The target is a putative gamma-glutamylcyclotransferase from the fungal class Leotiomycetes, possibly just one domain of the protein.

Target sequence: MDSFSGSSSAAKIVDDDNKKQIYSPPTGKPPSDHKANRNIMLEKFQANAKPSLGQYTYIPKPFFFYGSLTDPQRLQEVLQLPTPPALKPARVKSYKIMLWGQYPALVDGPTNSYVDGMACVVETEKQQEMLEHYETTVYSVEGIRITIEGEEVAGRTFMWAGDPTELMGGTWSLEEWENGVEEEMASHFRALED

The binder is an antibody Fv, numbered sequentially along each chain.

Starting design: VH: QVQLKESGPGLVAPSQSLSITCTVSGFSLSLSLVHWVRQPPGKGLEWLGIIMIPGPTLYDSALMSRLSISKDNSKSQVFLKMNSLQSTDTAMYYCASDVLTPGTYESYWGQGTLVTVSA VL: DVLMTQTPLSLPVSLGDQASISCRSSQIDQHKNGKSYLEWYLQKPGQSPKLLIYKVSKRFSGVPDRFSGSGSGTDFTLKISGVEAEDLGVYYCFQQLGTRYTFGGGTQLEIK

This is the structural model for those sequences.
């Protein structure tokens, strides 16, 4: 997943259920506006578990990737792993891709929309911090439901946290992005020589 | 051992263009954010722009029409170009990088290169 | 654009004093994740800046514990307990807010 810049009122991204303690136990109460999902309540219950010392413990979860980190070699490089990680095909529902220039940004989408991508478990908090450094502050790590091998699981993803007015419609693919970046760099150097 | 080293023209005439190369060693440029920062003589630090690991290049809004930042990962070099120079562009120019590893957060600055814009 | 205002401009001290440097942002400095990405740098004469504090309060490797950072929202503070001669120089705060990267104007810490 590629980083983008921009300040944001990305308030349309629905994620008050993505806390540091990552699953939300059911509360039995429907949320008042848009979070009647029992899985979201399960995550919130666990996040509200009484901490006796105010400490937070990282829980490994699958991450959904939809940009440059869907390339196993790039993910390996960012996480500094000895071998490429095993990415699995994955899907998230009710989201869509918007573009910031040639970079993809995940935002809320219509109920019938989906985004295909790749997933793998991020094993440590330090690994998540390395991904956050790579993506910068124009993205935020958010809780999300990910379909992997036909099973829906609780996970995390990078959602746009920049200015939504900087986003444009369009489609994104790793192949097109790699080709476009190469052409832009070559054209840029030629223009500066003039 | 990590090093960033700026190489620039020293003296440049007004209205001309500035080109500075930041050469990086001791870490992978493909995994690093690189900032450009300048400091006019006797004044404070001014952020110019950043080239992200994968991602867009960002610039100071007041200078963006005159700036271009690019990199070549295979040569471990980052480039700053600035057009239409004026005397107020006289400054020490720095490149700086942030690197996050499993063990540490790292912050490195070059020693800087002075660029003087003078008739 | 974000404006970062540092006070004071000049801070004369005696060695051993406590020093306090303020940085104020024209906008609330808080990422969607609830964190602030504010740093403090020290620049000694003839040297490049060196990082002291990142993420408001985390000391960079090798920085003595007499340096502490704090703050939230628009107001951030660097404190130095027991100033030593090696602490003299110009201090800058540095903020990332959205796509903006902004240095404060600097505070010179100097001997009375």
């Amino acid at each position: 997943m590629d980083s983008f810049s921009g300040s944001s009122s990305a308030a349309k991204i629905v994620d008050d259920d993505n806390k540091k303690q990552i699953y939300s136990p059911p509360t039995g109460k429907p949320p008042s506006d848009h979070k009647a999902n029992r899985n979201i309540m399960l995550e919130k219950f666990q996040a509200n578990a009484k901490p006796s010392l105010g400490q937070y413990t990282y829980i490994p979860k699958p991450f959904f990737f939809y940009g440059s980190l869907t390339d196993p070699q790039r993910l390996q490089e960012v996480l500094q792993l000895p071998t490429p990680p095993a990415l699995k095909p994955a899907r998230v529902k009710s989201y869509k891709i918007m573009l910031w220039g040639q970079y993809p940004a995940l935002v809320d989408g219509p109920t019938n929309s989906y985004v295909d991508g790749m997933a793998c478990v991020v094993e440590t908090e330090k690994q998540q911090e390395m991904l956050e450094h790579y993506e910068t502050t124009v993205y935020s790590v958010e809780g999300i439901r990910i379909t992997i091998e036909g099973e829906e699981v609780a996970g995390r993803t990078f959602m746009w946290a920049g200015d939504p007015t900087e986003l444009m419609g369009g489609t994104w693919s790793l192949e097109e992005w790699e080709n476009g970046v190469e052409e832009e760099m070559a054209s840029h150097f030629r223009a500066l020589e003039d | 051992q990590v090093q960033l080293k700026e190489s620039g023209p020293g003296l440049v005439a007004p209205s001309q263009s500035l080109s500075i190369t930041c050469t990086v060693s001791g870490f992978s440029l493909s995994l690093s954010l690189v900032h450009w920062v300048r400091q006019p003589p006797g004044k404070g630090l001014e952020w110019l722009g950043i080239i992200m690991i994968p991602g867009p290049t960002l610039y100071d809004s007041a200078l963006m029409s005159r700036l271009s930042i690019s990199k070549d990962n295979s040569k471990s070099q980052v480039f700053l170009k600035m057009n239409s120079l004026q005397s107020t562009d006289t400054a020490m120019y720095y490149c700086a990088s942030d690197v996050l590893t499993p063990g540490t957060y790292e912050s490195y600055w070059g020693q800087g290169t002075l660029v003087t814009v003078s008739a | 654009d974000v404006l970062m205002t540092q006070t004071p401009l000049s801070l004369p001290v005696s060695l051993g004093d406590q020093a306090s440097i303020s940085c104020r942002s024209s906008q609330i400095d808080q990422h969607k994740n609830g964190k602030s990405y504010l740093e403090w740098y020290l620049q000694k004469p003839g040297q490049s800046p060196k990082l002291l504090i990142y993420k408001v309060s985390k000391r960079f490797s090798g920085v003595p514990d007499r340096f502490s950072g704090s703050g939230s929202g628009t107001d951030f503070t660097l404190k130095i307990s027991g100033v030593e001669a090696e602490d003299l120089g110009v201090y800058y705060c540095f903020q990332q807010l959205g796509t903006r990267y902004t240095f404060g104007g600097g505070t010179q810490l100097e001997i009375k």

The site centres on the target's helical residues Glu129 to Tyr134 and the following loop around Thr137, with strand residues Trp100 and Tyr103 alongside. Below, binder residues are marked heavy or light, and unmarked ones belong to the target. All structures and outcomes are computed predictions, untested in the laboratory. Each candidate is compared with the template, the best design so far.

## Candidate 1

What does heavy p.Leu33Asn + heavy p.Leu100Ile do in CDR-H1 and CDR-H3?

Result: The pair is predicted to improve binding and becomes the template. Heavy Asn33 trades packing on His133 and Thr136 for a hydrogen bond to the His133 backbone. Heavy Ile100 keeps leucine's contacts with Glu129, Met130 and His133, adding Lys126 and a backbone hydrogen bond to Gln80. Either mutation could be responsible.

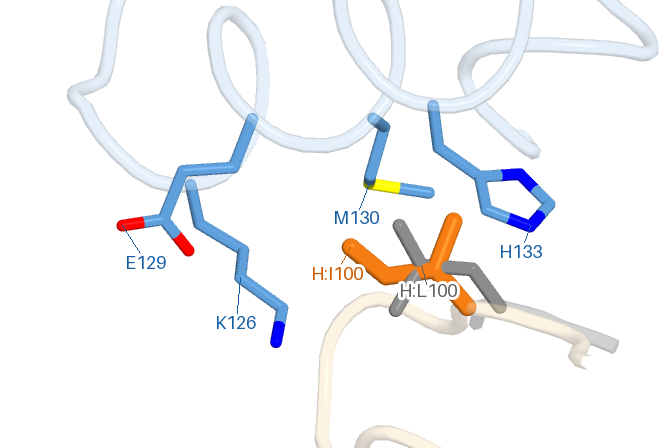
Heavy p.Leu100Ile with Lys126, Glu129, Met130 and His133; old side chain gray, new orange, target blue. Throughout, dashed lines are the polar contacts of just the one model drawn; some don't hold up in repeat predictions, and the text doesn't count them.

## Candidate 2

How does heavy p.Ile100Pro fare in CDR-H3?

Result: The modelled interaction gets weaker, so the template stays. Proline only grazes Gln80, giving up the packing from Lys126 to His133. It probably lacks the reach, and it has no backbone NH to donate.

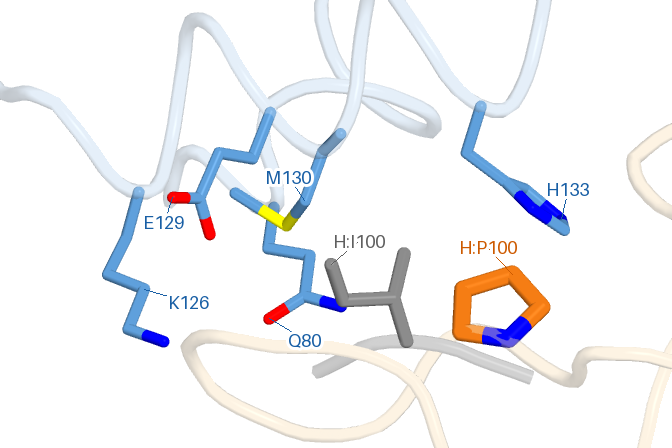
Heavy p.Ile100Pro with Gln80, Lys126, Met130 and His133.

## Candidate 3

What follows from light p.Asn33Val + light p.Thr99Leu, in CDR-L1 and CDR-L3?

Result: This is expected to be a much weaker binder and is dropped. Light Asn33 had a backbone hydrogen bond to Ser140, and light Thr99 rested on Val138. With both made hydrophobic, no reliable complex emerges, leaving the cause uncertain.

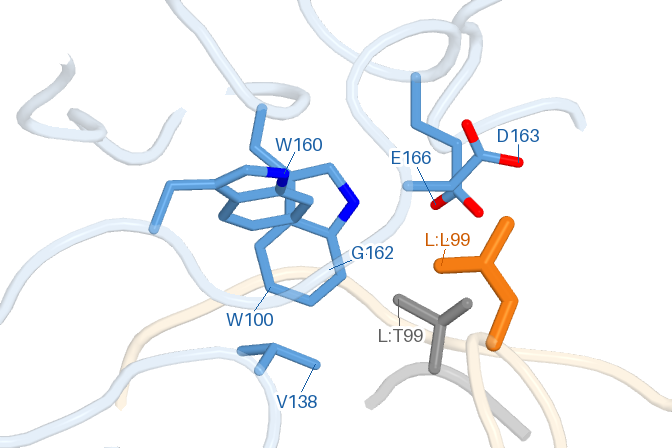
Light p.Thr99Leu with Trp100, Val138, Trp160 and Glu166.

## Candidate 4

What about heavy p.Pro56Ala + light p.Gln96Met, in CDR-H2 and CDR-L3?

Result: The modelled interaction gets stronger, giving a new template. Heavy Ala56 still lies against Trp100 and Tyr103 and adds a backbone hydrogen bond to Tyr103, plausibly through the NH that proline lacks. Light 96 skims Thr137 before and after, while light Tyr101 gains a hydrogen bond to it. Neither mutation is isolated.

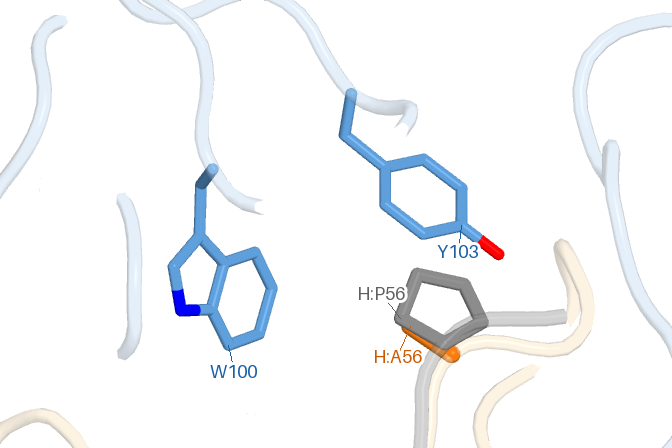
Heavy p.Pro56Ala with Trp100 and Tyr103.

## Candidate 5

How does heavy p.Asp98Thr + light p.Arg100His, in CDR-H3 and CDR-L3, compare?

Result: Predicted binding is about the same, and the template stands. Heavy Thr98 keeps the backbone hydrogen bond to His133 but loses aspartate's side-chain bond. Light 100, previously without a lasting contact, merely brushes Ser8.

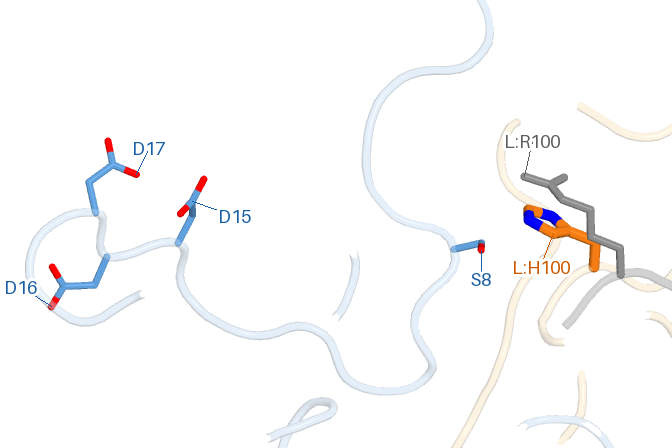
Light p.Arg100His with Ser8, Asp15, Asp16 and Asp17.

## Candidate 6

What happens in CDR-H2 with heavy p.Gly55Ser + heavy p.Thr57Tyr?

Result: The pair is predicted to impair binding severely and is discarded. Heavy Gly55 only grazed Tyr103, and heavy Thr57 had no regular partner, yet the candidate cannot be placed confidently. The loop may need glycine's flexibility or lack room for tyrosine.

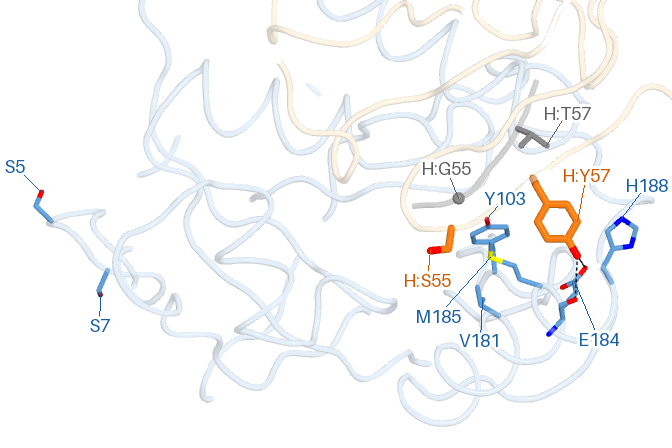
Heavy p.Gly55Ser + heavy p.Thr57Tyr with Tyr103, Glu184, Met185 and His188.

## Candidate 7

Where does heavy p.Pro54Ala + light p.Arg100Lys, in CDR-H2 and CDR-L3, lead?

Result: This is expected to be a stronger binder and becomes the template. Heavy Ala54 stays against Tyr134 and exchanges packing on Tyr103 for a backbone hydrogen bond, perhaps again through a freed NH. Light 100 remains unengaged, but its neighbour light Thr99 gains a hydrogen bond to Glu166, so either mutation may contribute.

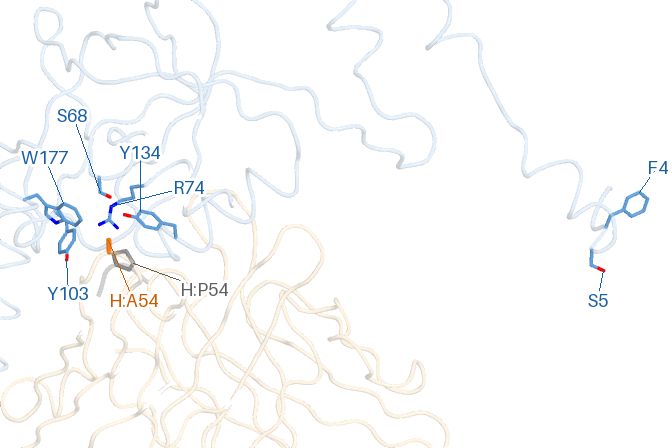
Heavy p.Pro54Ala with Tyr103, Tyr134 and Trp177.

## Candidate 8

What does heavy p.Asp98Glu + light p.Met96Phe do in CDR-H3 and CDR-L3?

Result: The modelled interaction gets far weaker, and the template is retained. Heavy 98 loses its hydrogen bonds to His133, light 96 leaves Thr137, and heavy Ala54 no longer bonds to Tyr103. The larger side chains may unseat the binder, singly or together.

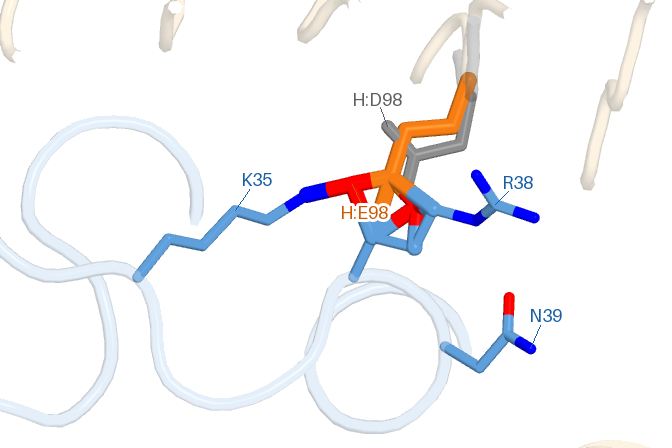
Heavy p.Asp98Glu with Lys35, Arg38 and Asn39.

## Candidate 9

How does heavy p.Asn33Leu + heavy p.Pro102Ala fare in CDR-H1 and CDR-H3?

Result: Predicted to impair binding, the pair is set aside. Heavy Leu33 packs on His133 and Thr136 but cannot replace asparagine's hydrogen bonds to His133. Heavy Ala102 exchanges proline's packing on Gln80 and Met130 for a backbone bond to Gln80. Either loss could matter.

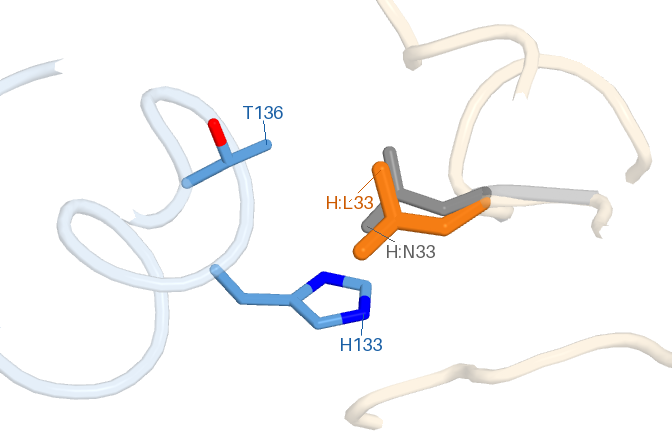
Heavy p.Asn33Leu with His133 and Thr136.

## Candidate 10

What comes of heavy p.Ala56Val + heavy p.Asp98His, in CDR-H2 and CDR-H3?

Result: A much weaker binder is expected, so the template holds. Heavy Ala56 sat against Trp100 and Tyr103, and heavy Asp98 bonded to His133. Branched valine or the new ring might crowd those spots, but there is no dependable structure to tell.

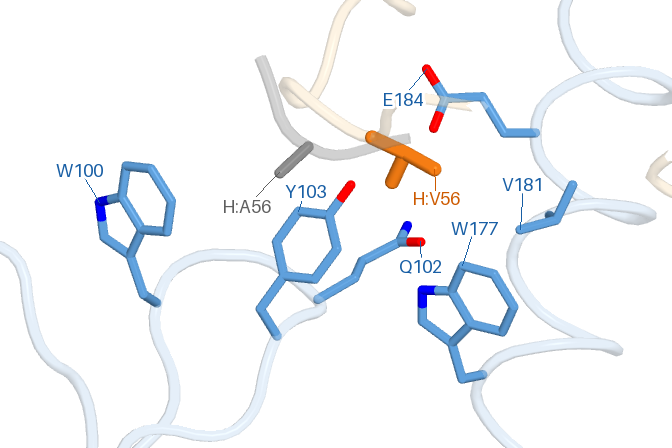
Heavy p.Ala56Val with Trp100, Gln102, Tyr103 and Trp177.

## Candidate 11

What about heavy p.Leu31His + light p.His31Asn, in CDR-H1 and CDR-L1?

Result: The pair is predicted to impair binding greatly and is not kept. Heavy Leu31 lay against Glu77 and Gln80, while light His31 touched Thr137 and Ser140 and hydrogen-bonded to the Tyr139 backbone. The candidate's placement is too uncertain to show which contacts matter.

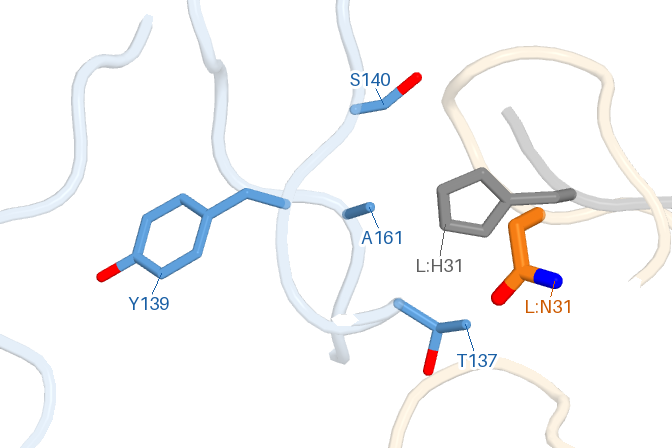
Light p.His31Asn with Thr137, Tyr139, Ser140 and Ala161.

## Candidate 12

How does heavy p.Ser32Arg + light p.Lys58Asn, in CDR-H1 and CDR-L2, compare?

Result: The modelled interaction weakens, leaving the template unchanged. Heavy 32 and light 58 lose their faint contacts with His133 and Glu129, respectively. The cost may be indirect: as the binder shifts, heavy Ile100 lets go of Gln80 and Lys126.

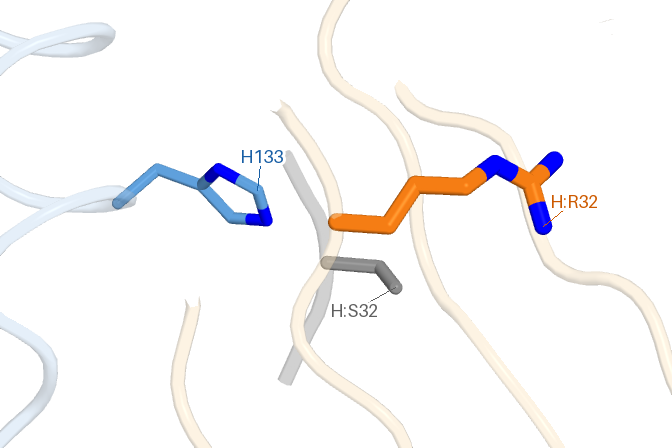
Heavy p.Ser32Arg with His133.

## Candidate 13

What does heavy p.Ala56Met do in CDR-H2?

Result: This is expected to be a weaker binder and is dropped. Methionine keeps alanine's contacts and also reaches Tyr139, but backbone hydrogen bonds from heavy Ala54 to Tyr103 and heavy Thr104 to Lys126 disappear. Its bulk probably nudges the binder out of position.

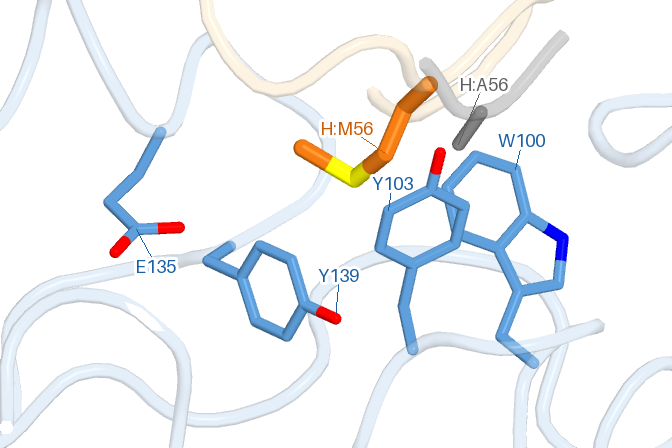
Heavy p.Ala56Met with Trp100, Tyr103 and Tyr139.

## Candidate 14

What follows from heavy p.Gly103Glu in CDR-H3?

Result: The mutation is predicted to improve binding and joins the template. Like glycine, glutamate only brushes Lys126, and light Lys32 loses its packing on Ser140. Attraction to the target's lysine is conceivable, but the contacts do not explain the gain.

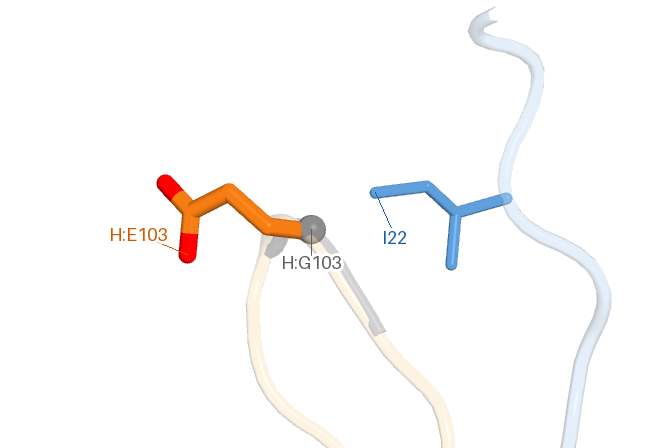
Heavy p.Gly103Glu with Ile22.

## Candidate 15

How does heavy p.Ile100Trp fare in CDR-H3?

Result: The modelled interaction gets weaker, and the template stays. Tryptophan touches the same residues as isoleucine, but heavy Thr101 and heavy Thr104 lose their backbone hydrogen bonds to Lys126. The large ring probably displaces the loop.

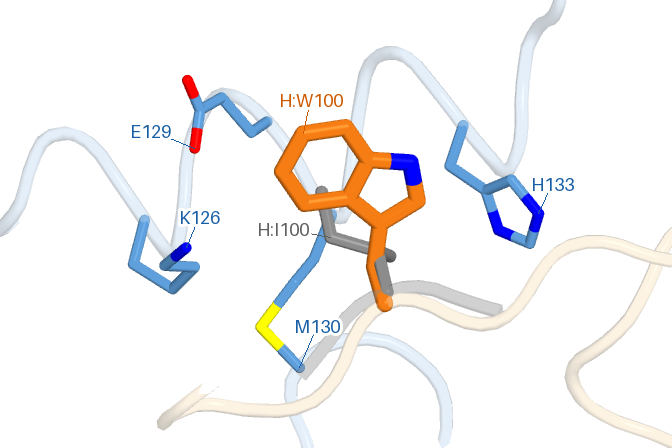
Heavy p.Ile100Trp with Lys126, Glu129, Met130 and His133.

## Candidate 16

What happens in CDR-H3 with heavy p.Asp98Gln?

Result: Predicted binding is essentially unchanged, so aspartate remains. Like threonine earlier, glutamine keeps only the backbone hydrogen bond to His133, suggesting that the side-chain bond is dispensable.

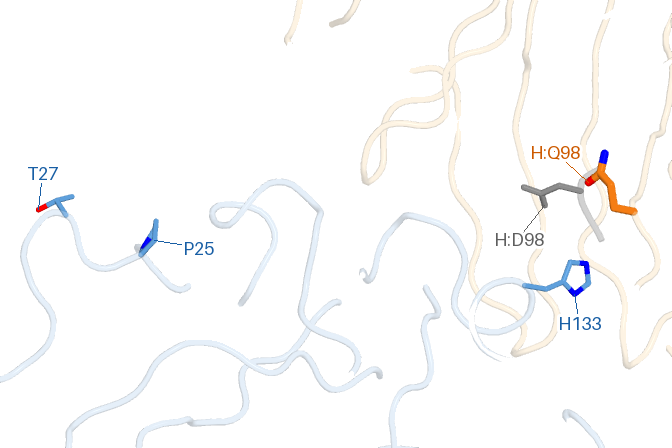
Heavy p.Asp98Gln with Pro25, Thr27 and His133.

## What the predictions favor

The best design is candidate 14, which carries forward the mutations of candidates 1, 4 and 7. It has a confidently modelled interface and is expected to be a far stronger binder than the start.

Final design: VH: QVQLKESGPGLVAPSQSLSITCTVSGFSLSLSNVHWVRQPPGKGLEWLGIIMIAGATLYDSALMSRLSISKDNSKSQVFLKMNSLQSTDTAMYYCASDVITPETYESYWGQGTLVTVSA VL: DVLMTQTPLSLPVSLGDQASISCRSSQIDQHKNGKSYLEWYLQKPGQSPKLLIYKVSKRFSGVPDRFSGSGSGTDFTLKISGVEAEDLGVYYCFQMLGTKYTFGGGTQLEIK

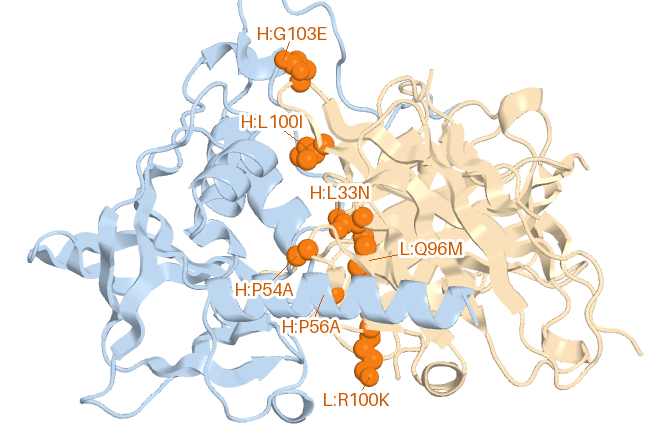
The final complex, target pale blue and binder pale orange, with changed side chains as orange spheres.

Against the helix from Lys126 to His133, the predictions favor a medium aliphatic side chain at heavy 100, with isoleucine ahead of proline and tryptophan. His133 takes hydrogen bonds from heavy Asn33 and the backbone of heavy 98, where aspartate, glutamine and threonine all appear acceptable. Glutamate is preferred to glycine at heavy 103, for unclear reasons.

Around Trp100, Tyr103 and Tyr134, they favor small residues with available backbone NH groups, namely alanine at heavy 54 and 56, although each arrived with a second mutation. The light chain holds the Thr137 loop through light Tyr37, Gly98, Thr99 and Tyr101.

They disfavor extra bulk at heavy 56 and 100, which seems to cost nearby backbone hydrogen bonds. Glutamate or histidine at heavy 98, and mutations at heavy Leu31, heavy Gly55, heavy Pro102, light His31 and light Thr99, also call for caution, though these were tried only in pairs.